Exploring a minibinder for ribosome-binding factor A

The target is bacterial ribosome-binding factor A: MKTSTSRRSVKMADQIMREIATMLIEEIADPRLEMVSISGVRMNKDNKIAEVMFTMSGDKVKIEAAVVGLNKAKGFIRSKLSKRIRTRQIPELRFVHDNFLEEMVYGSSVERNMSDS

The starting design is an 80-residue minibinder: NALERPKGFLEFVIKKAKKLIRIFKKAIARVEKKRKKAGGEALKAIDAKLEELYGIKAVLQEADRKHSFTLRLVIKKINQ

The site spans a target helix carrying Met17, Arg18, Ala21, Thr22 and Ile25, a patch around Glu34 and Met35, and a strand running from Ser37 to Arg42. Another helical stretch of the target offers the hydrophobic side chains of Phe100, Leu101, Met104 and Val105. The binder meets this surface with two helices.

Each mutant makes one change to the current lead, meaning the best design so far. All structures and binding effects here are computed estimates that would need confirming by experiment.

1. Q: Phe24, on the binder's first helix, rests against target Val110 and Met114. What does Phe24Tyr do to complex formation? A: It is predicted to leave it essentially unaffected. Tyrosine keeps the Val110 contact and gives up Met114. The aromatic ring survives the change, which may be why the added hydroxyl matters so little.

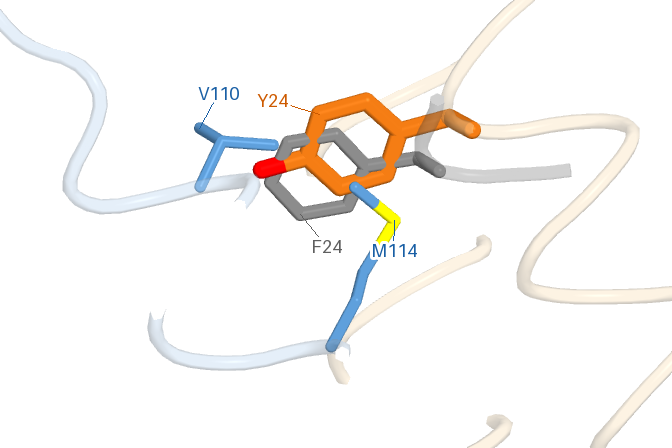
Phe24Tyr beside target Val110 and Met114, with the old side chain in gray, the new one in orange and target residues in blue. These views use one predicted model apiece and draw its polar contacts as dashes; the description keeps to bonds found in a majority of the models.

2. Q: Binder Arg5, early in the first helix, forms a salt bridge with target Glu34 and leans on Met35. Would Arg5Tyr hold the target more firmly? A: No, less firmly, according to the prediction. The tyrosine cannot be placed reliably in the model. A rigid ring may struggle to reproduce arginine's fit, though that explanation is tentative.

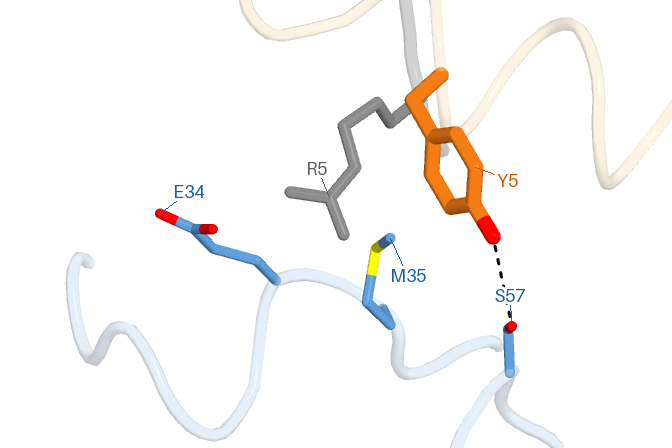
Arg5Tyr with target Glu34, Met35 and Ser57.

3. Q: Further along that helix, binder Arg30 hydrogen-bonds to the backbone of target Met114 and touches Ser117. Is Arg30Phe a stronger binder than the current lead, or a weaker one? A: Neither; it is predicted to bind equivalently. Phenylalanine still meets Ser117, but its side chain cannot donate the hydrogen bond, suggesting that this bond contributes little.

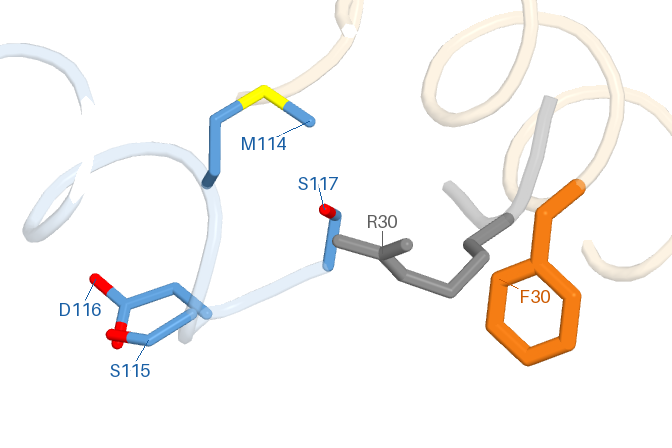
Arg30Phe alongside target Met114 through Ser117.

4. Q: Ile23, on the binder's first helix, lies against target Glu111 and Met114. Quick check on Ile23Lys: gain, loss, or wash? A: A predicted wash. Lysine finds no lasting partner on the target, so the isoleucine's contacts appear dispensable. The starting design remains the current lead.

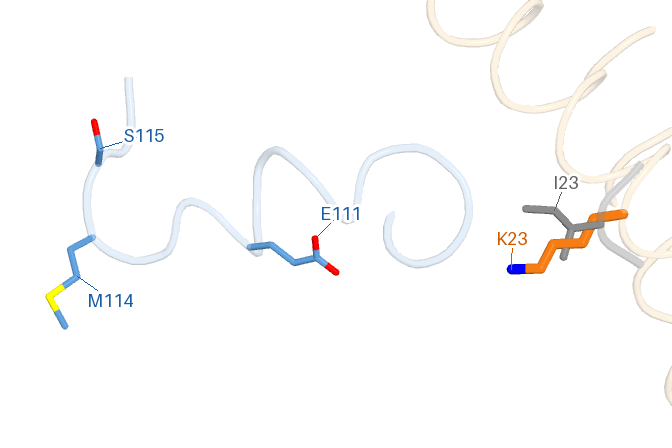
Ile23Lys near target Glu111, Met114 and Ser115.

5. Q: Binder Pro6 sits in the first helix against target Glu34 and Met35. Is Pro6Leu a better binder, a worse one, or equivalent? A: A far better binder, by prediction. Leucine nestles against Met35, while binder Ala2 picks up a contact with Glu34. Leucine suits a greasy methionine neighbour and, unlike proline, fits comfortably in a helix, so both packing and backbone shape may contribute. This mutant becomes the current lead.

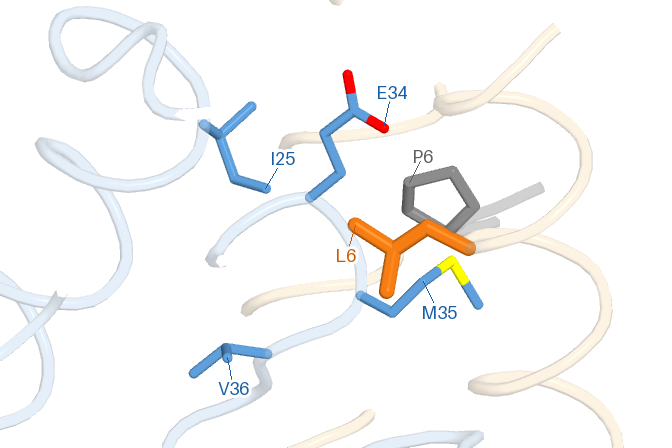
Pro6Leu with target Ile25, Glu34, Met35 and Val36.

6. Q: On the binder's second helix, Phe69 lies across target Arg18 and Ala21. How does Phe69Val affect complex formation? A: Complex formation is predicted to be strongly disfavoured. Valine only grazes Arg18. Binder Leu73 now reaches Ala21, but the first helix loses contacts with target Tyr106 and Glu111. The likely problem is that a short, branched side chain cannot cover the surface that the ring does.

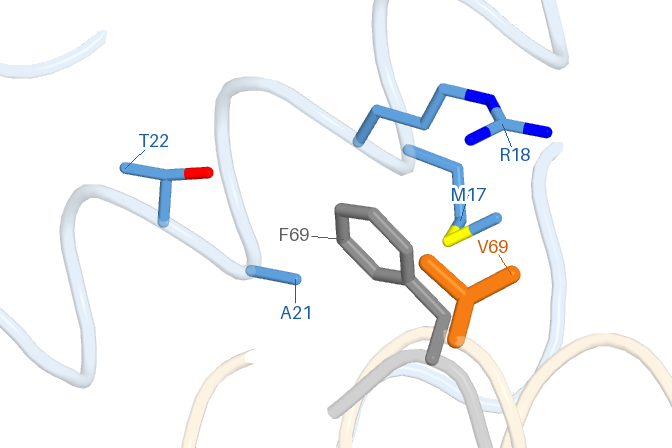
Phe69Val facing target Met17, Arg18, Ala21 and Thr22.

7. Q: In the current lead, binder Arg30 only brushes target Met114 and Ser117. Would Arg30Asn give a firmer hold? A: No, the modelled hold is about as firm as before. Asparagine makes no persistent contact, and binder Lys16, Leu20 and Ile23 all let go of target Glu111. This end of the target again seems to matter little.

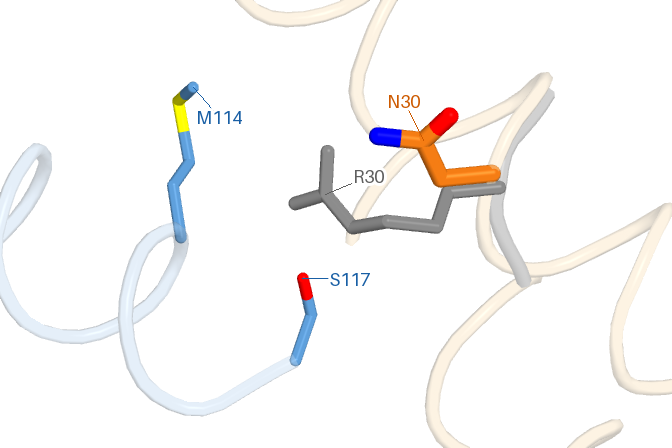
Arg30Asn near target Met114 and Ser117.

8. Q: Val13, on the binder's first helix, touches target Val105. Which better describes Val13Ala, stronger or weaker than the current lead? A: Weaker, in the prediction. Alanine meets target Tyr106 instead, while binder Phe12 loses target Val105 and binder Leu60 loses target Met104. The smaller side chain may unsettle this hydrophobic cluster, and new contacts with target Ser37 and Ser39 apparently do not compensate.

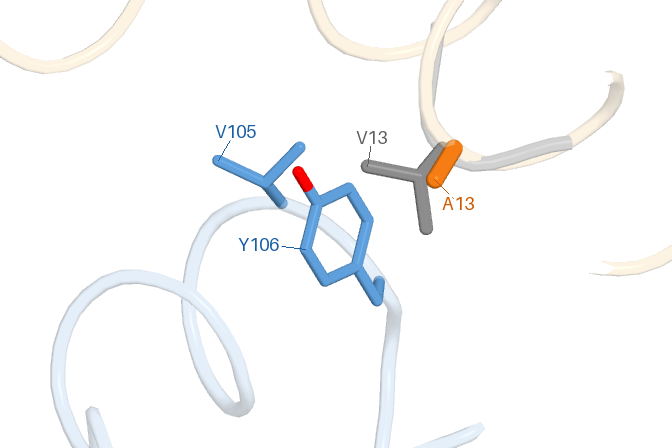
Val13Ala beside target Val105 and Tyr106.

9. Q: Lys66, on the binder's second helix, runs past target Met17 and Gly40, touching both. Is Lys66Asn a gain, a loss, or a wash? A: A large predicted gain. Asparagine keeps Met17, settles against target Ser39 and hydrogen-bonds to its backbone. Nearby, binder Glu62 gains a salt bridge with target Arg42, and binder His67 switches its hydrogen bond from target Thr55 to Ser37. A short amide seems well matched to this strand, enough to outweigh lost contacts such as binder Val13 with target Val105. The current lead now carries Pro6Leu/Lys66Asn.

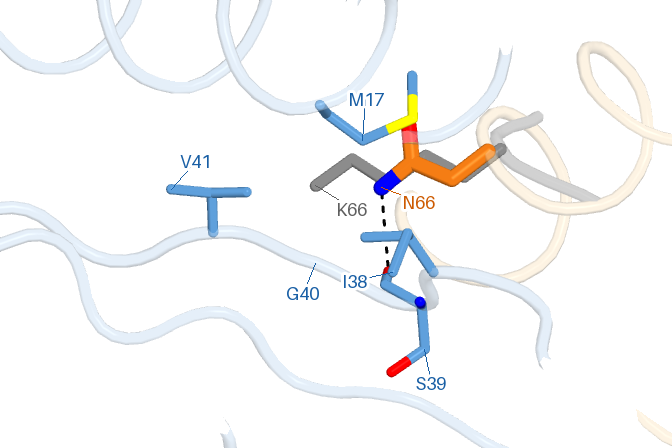
Lys66Asn with target Met17 and Ile38 through Val41.

10. Q: Binder Leu73, further along the second helix, sits against target Thr22 and Ile25. Is Leu73Gln better, worse, or equivalent? A: It is predicted to be a worse binder. Glutamine only skims those two residues, and a new salt bridge from binder Lys77 to target Glu26 does not rescue it. A polar amide is probably a poor substitute for leucine on this largely nonpolar patch.

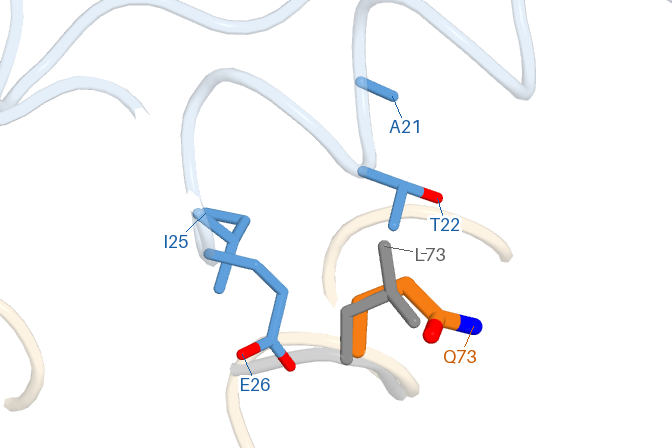
Leu73Gln facing target Ala21, Thr22, Ile25 and Glu26.

11. Q: Val59, on the binder's second helix, contacts target Phe100. What is the effect of Val59Arg on complex formation? A: Little or none is predicted. Arginine keeps the Phe100 contact and forms a salt bridge with target Asp98, but it also brings its positive charge close to target Arg42. Attraction and repulsion may roughly cancel, and the change is not kept.

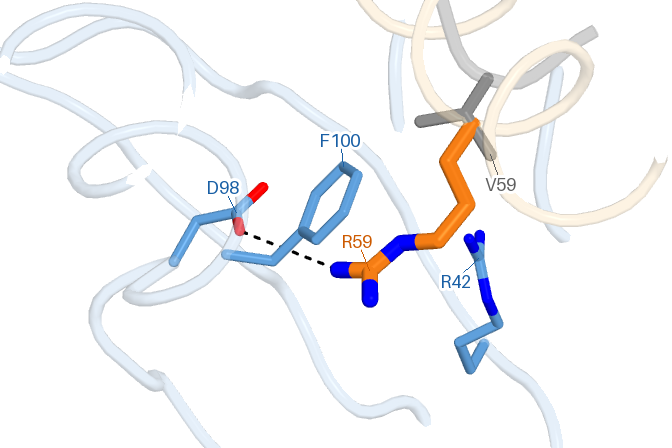
Val59Arg among target Arg42, Asp98 and Phe100.

12. Q: Val31, on the binder's first helix, has no regular contact with the target. Would the binder hold on more firmly with Val31Asn? A: No, it is expected to hold about as firmly as before. Asparagine also stays out of the interface, which probably explains why trading a nonpolar side chain for a polar one makes so little difference.

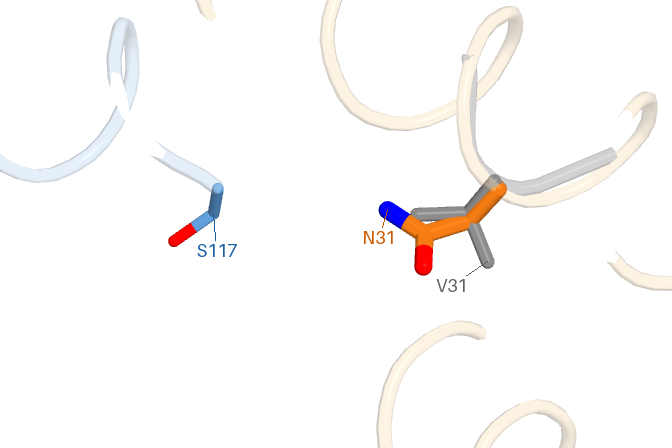
Val31Asn and target Ser117, with the old binder overlaid on the new pose.

13. Q: Binder Arg5 still pairs with target Glu34 and touches Met35. Is Arg5Ile stronger or weaker than the current lead? A: Neither; predicted binding is equivalent. Isoleucine gives up the salt bridge but stays against Met35, and new contacts appear elsewhere, including a salt bridge from binder Lys19 to target Glu111. Taken with Arg5Tyr, this hints that a settled fit against Met35 matters more than charge, although the two mutants come from different leads.

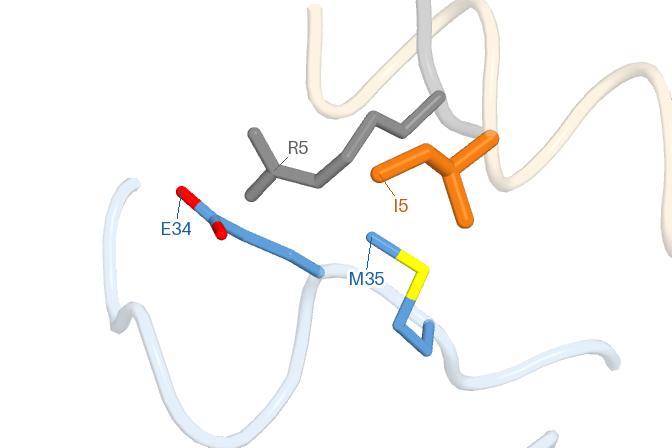
Arg5Ile beside target Glu34 and Met35.

14. Q: Glu62, on the binder's second helix, forms a salt bridge with target Arg42. What should Glu62Trp do to complex formation? A: Complex formation is predicted to be disfavoured. Tryptophan spreads over target Gly40, Val41, Arg42 and Met53, so touching more residues is no guarantee of improvement. Its bulky ring may sit awkwardly against the strand, but the contacts alone do not settle the cause.

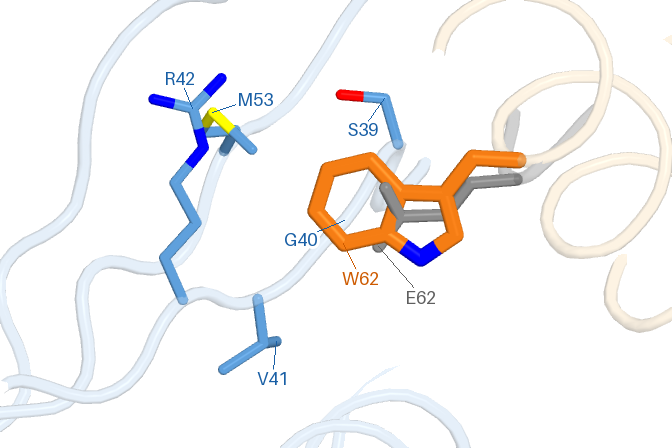
Glu62Trp with target Ser39 through Arg42, and Met53.

15. Q: Ala17, on the binder's first helix, just reaches target Leu101. How does Ala17Ile rate: better, worse, or equivalent? A: Equivalent in computed binding. Isoleucine makes fuller contact with Leu101, and binder His67 regains its hydrogen bond to target Thr55. There seems to be room for a larger side chain, though the contacts do not explain why filling it brings no benefit.

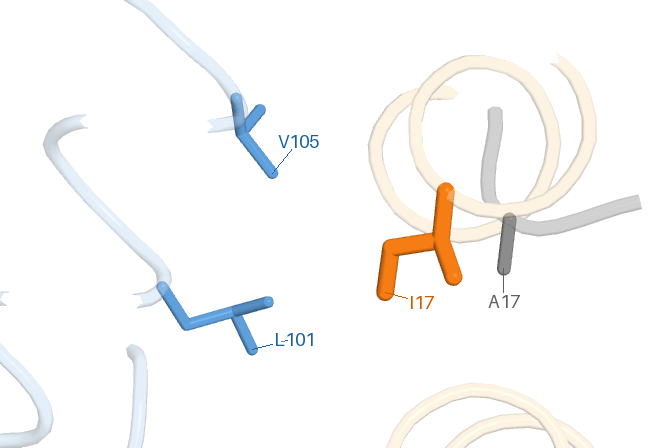
Ala17Ile near target Leu101 and Val105.

16. Q: Binder Asn66 touches target Met17 and Ser39 and hydrogen-bonds to the Ser39 backbone. Quick check on Asn66Leu: gain, loss, or wash? A: A large predicted loss. Leucine is similar in size and touches the same two residues, but its side chain cannot form the hydrogen bond. The salt bridge between binder Glu62 and target Arg42 also disappears. Both leucine and lysine lack the backbone bond in these models, which points to it as the likely source of asparagine's advantage.

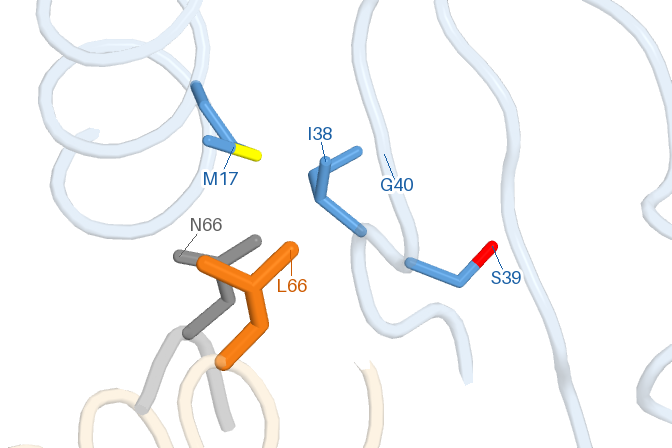
Asn66Leu with target Met17, Ile38, Ser39 and Gly40.

17. Q: Phe9, on the binder's first helix, sits among target Met35, Thr55, Met56 and Ser57. How does complex formation respond to Phe9Asn? A: It is predicted to be about the same. Asparagine keeps only Met35 from that group and adds a hydrogen bond to target Tyr106. That bond, along with contacts gained elsewhere with target Ile25, Thr55 and Val105, may offset the missing ring.

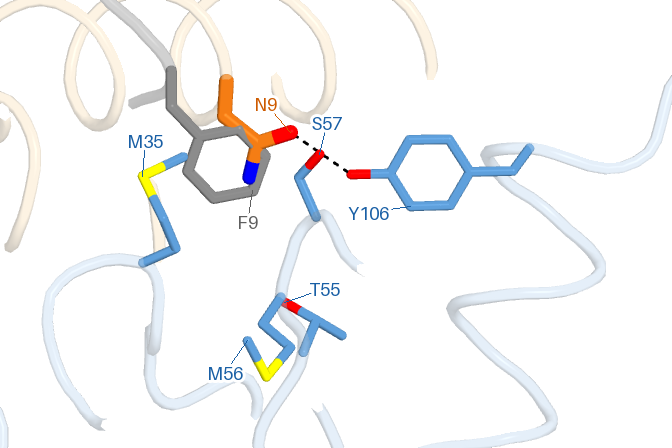
Phe9Asn among target Met35, Thr55, Met56, Ser57 and Tyr106.

18. Q: Binder Glu62 pairs with target Arg42 in the current lead. Would reversing its charge with Glu62Arg give a firmer hold? A: No, the predicted hold is about as firm as before. Arginine loses the salt bridge and rests against target Gly40. The bridge therefore looks dispensable, and the setback with Glu62Trp more plausibly reflects tryptophan's rigid bulk, where a flexible arginine can adapt.

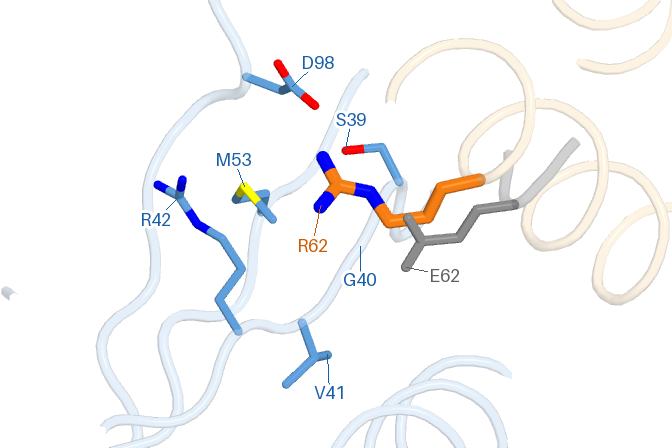
Glu62Arg with target Ser39 through Arg42, Met53 and Asp98.

The best design in the series is Pro6Leu/Lys66Asn, which has a confidently modelled interface and is predicted to bind far better than the start. Its sequence is: NALERLKGFLEFVIKKAKKLIRIFKKAIARVEKKRKKAGGEALKAIDAKLEELYGIKAVLQEADRNHSFTLRLVIKKINQ

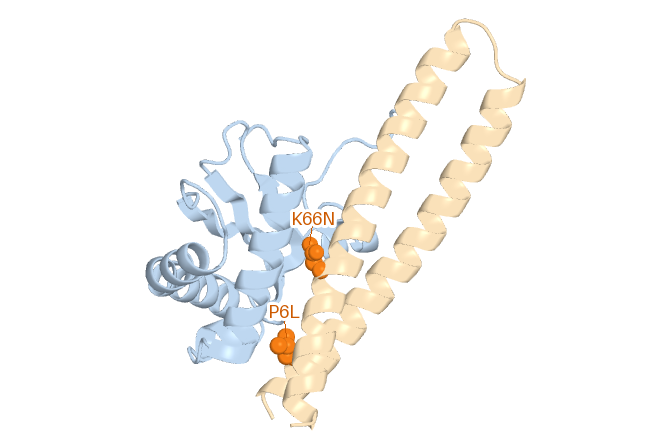
The final complex, with the target in pale blue, the binder in pale orange and the changed side chains, Leu6 and Asn66, as orange spheres.

So what does this target want from a binder? On the binder's second helix, the predictions favour asparagine at position 66, where a short polar side chain can hydrogen-bond to the backbone of target Ser39. They also favour broad nonpolar coverage of the neighbouring target helix, with binder Phe69 over Met17, Arg18 and Ala21, and binder Leu73 against Thr22 and Ile25.

On the first helix, they favour leucine over proline at position 6, next to target Met35, and either arginine or isoleucine at position 5. Valine fares better than alanine at position 13, although its contact with target Val105 comes and goes between models.

The changes to avoid, on these predictions, are lysine or leucine at binder position 66, valine at 69, glutamine at 73, tyrosine at 5 and tryptophan at 62. Positions 9, 17, 23, 24, 30, 31 and 59 tolerate the substitutions tried without benefiting from them. Overall, the predictions favour well-fitted hydrophobic side chains and a well-placed backbone hydrogen bond, and give much less weight to individual salt bridges.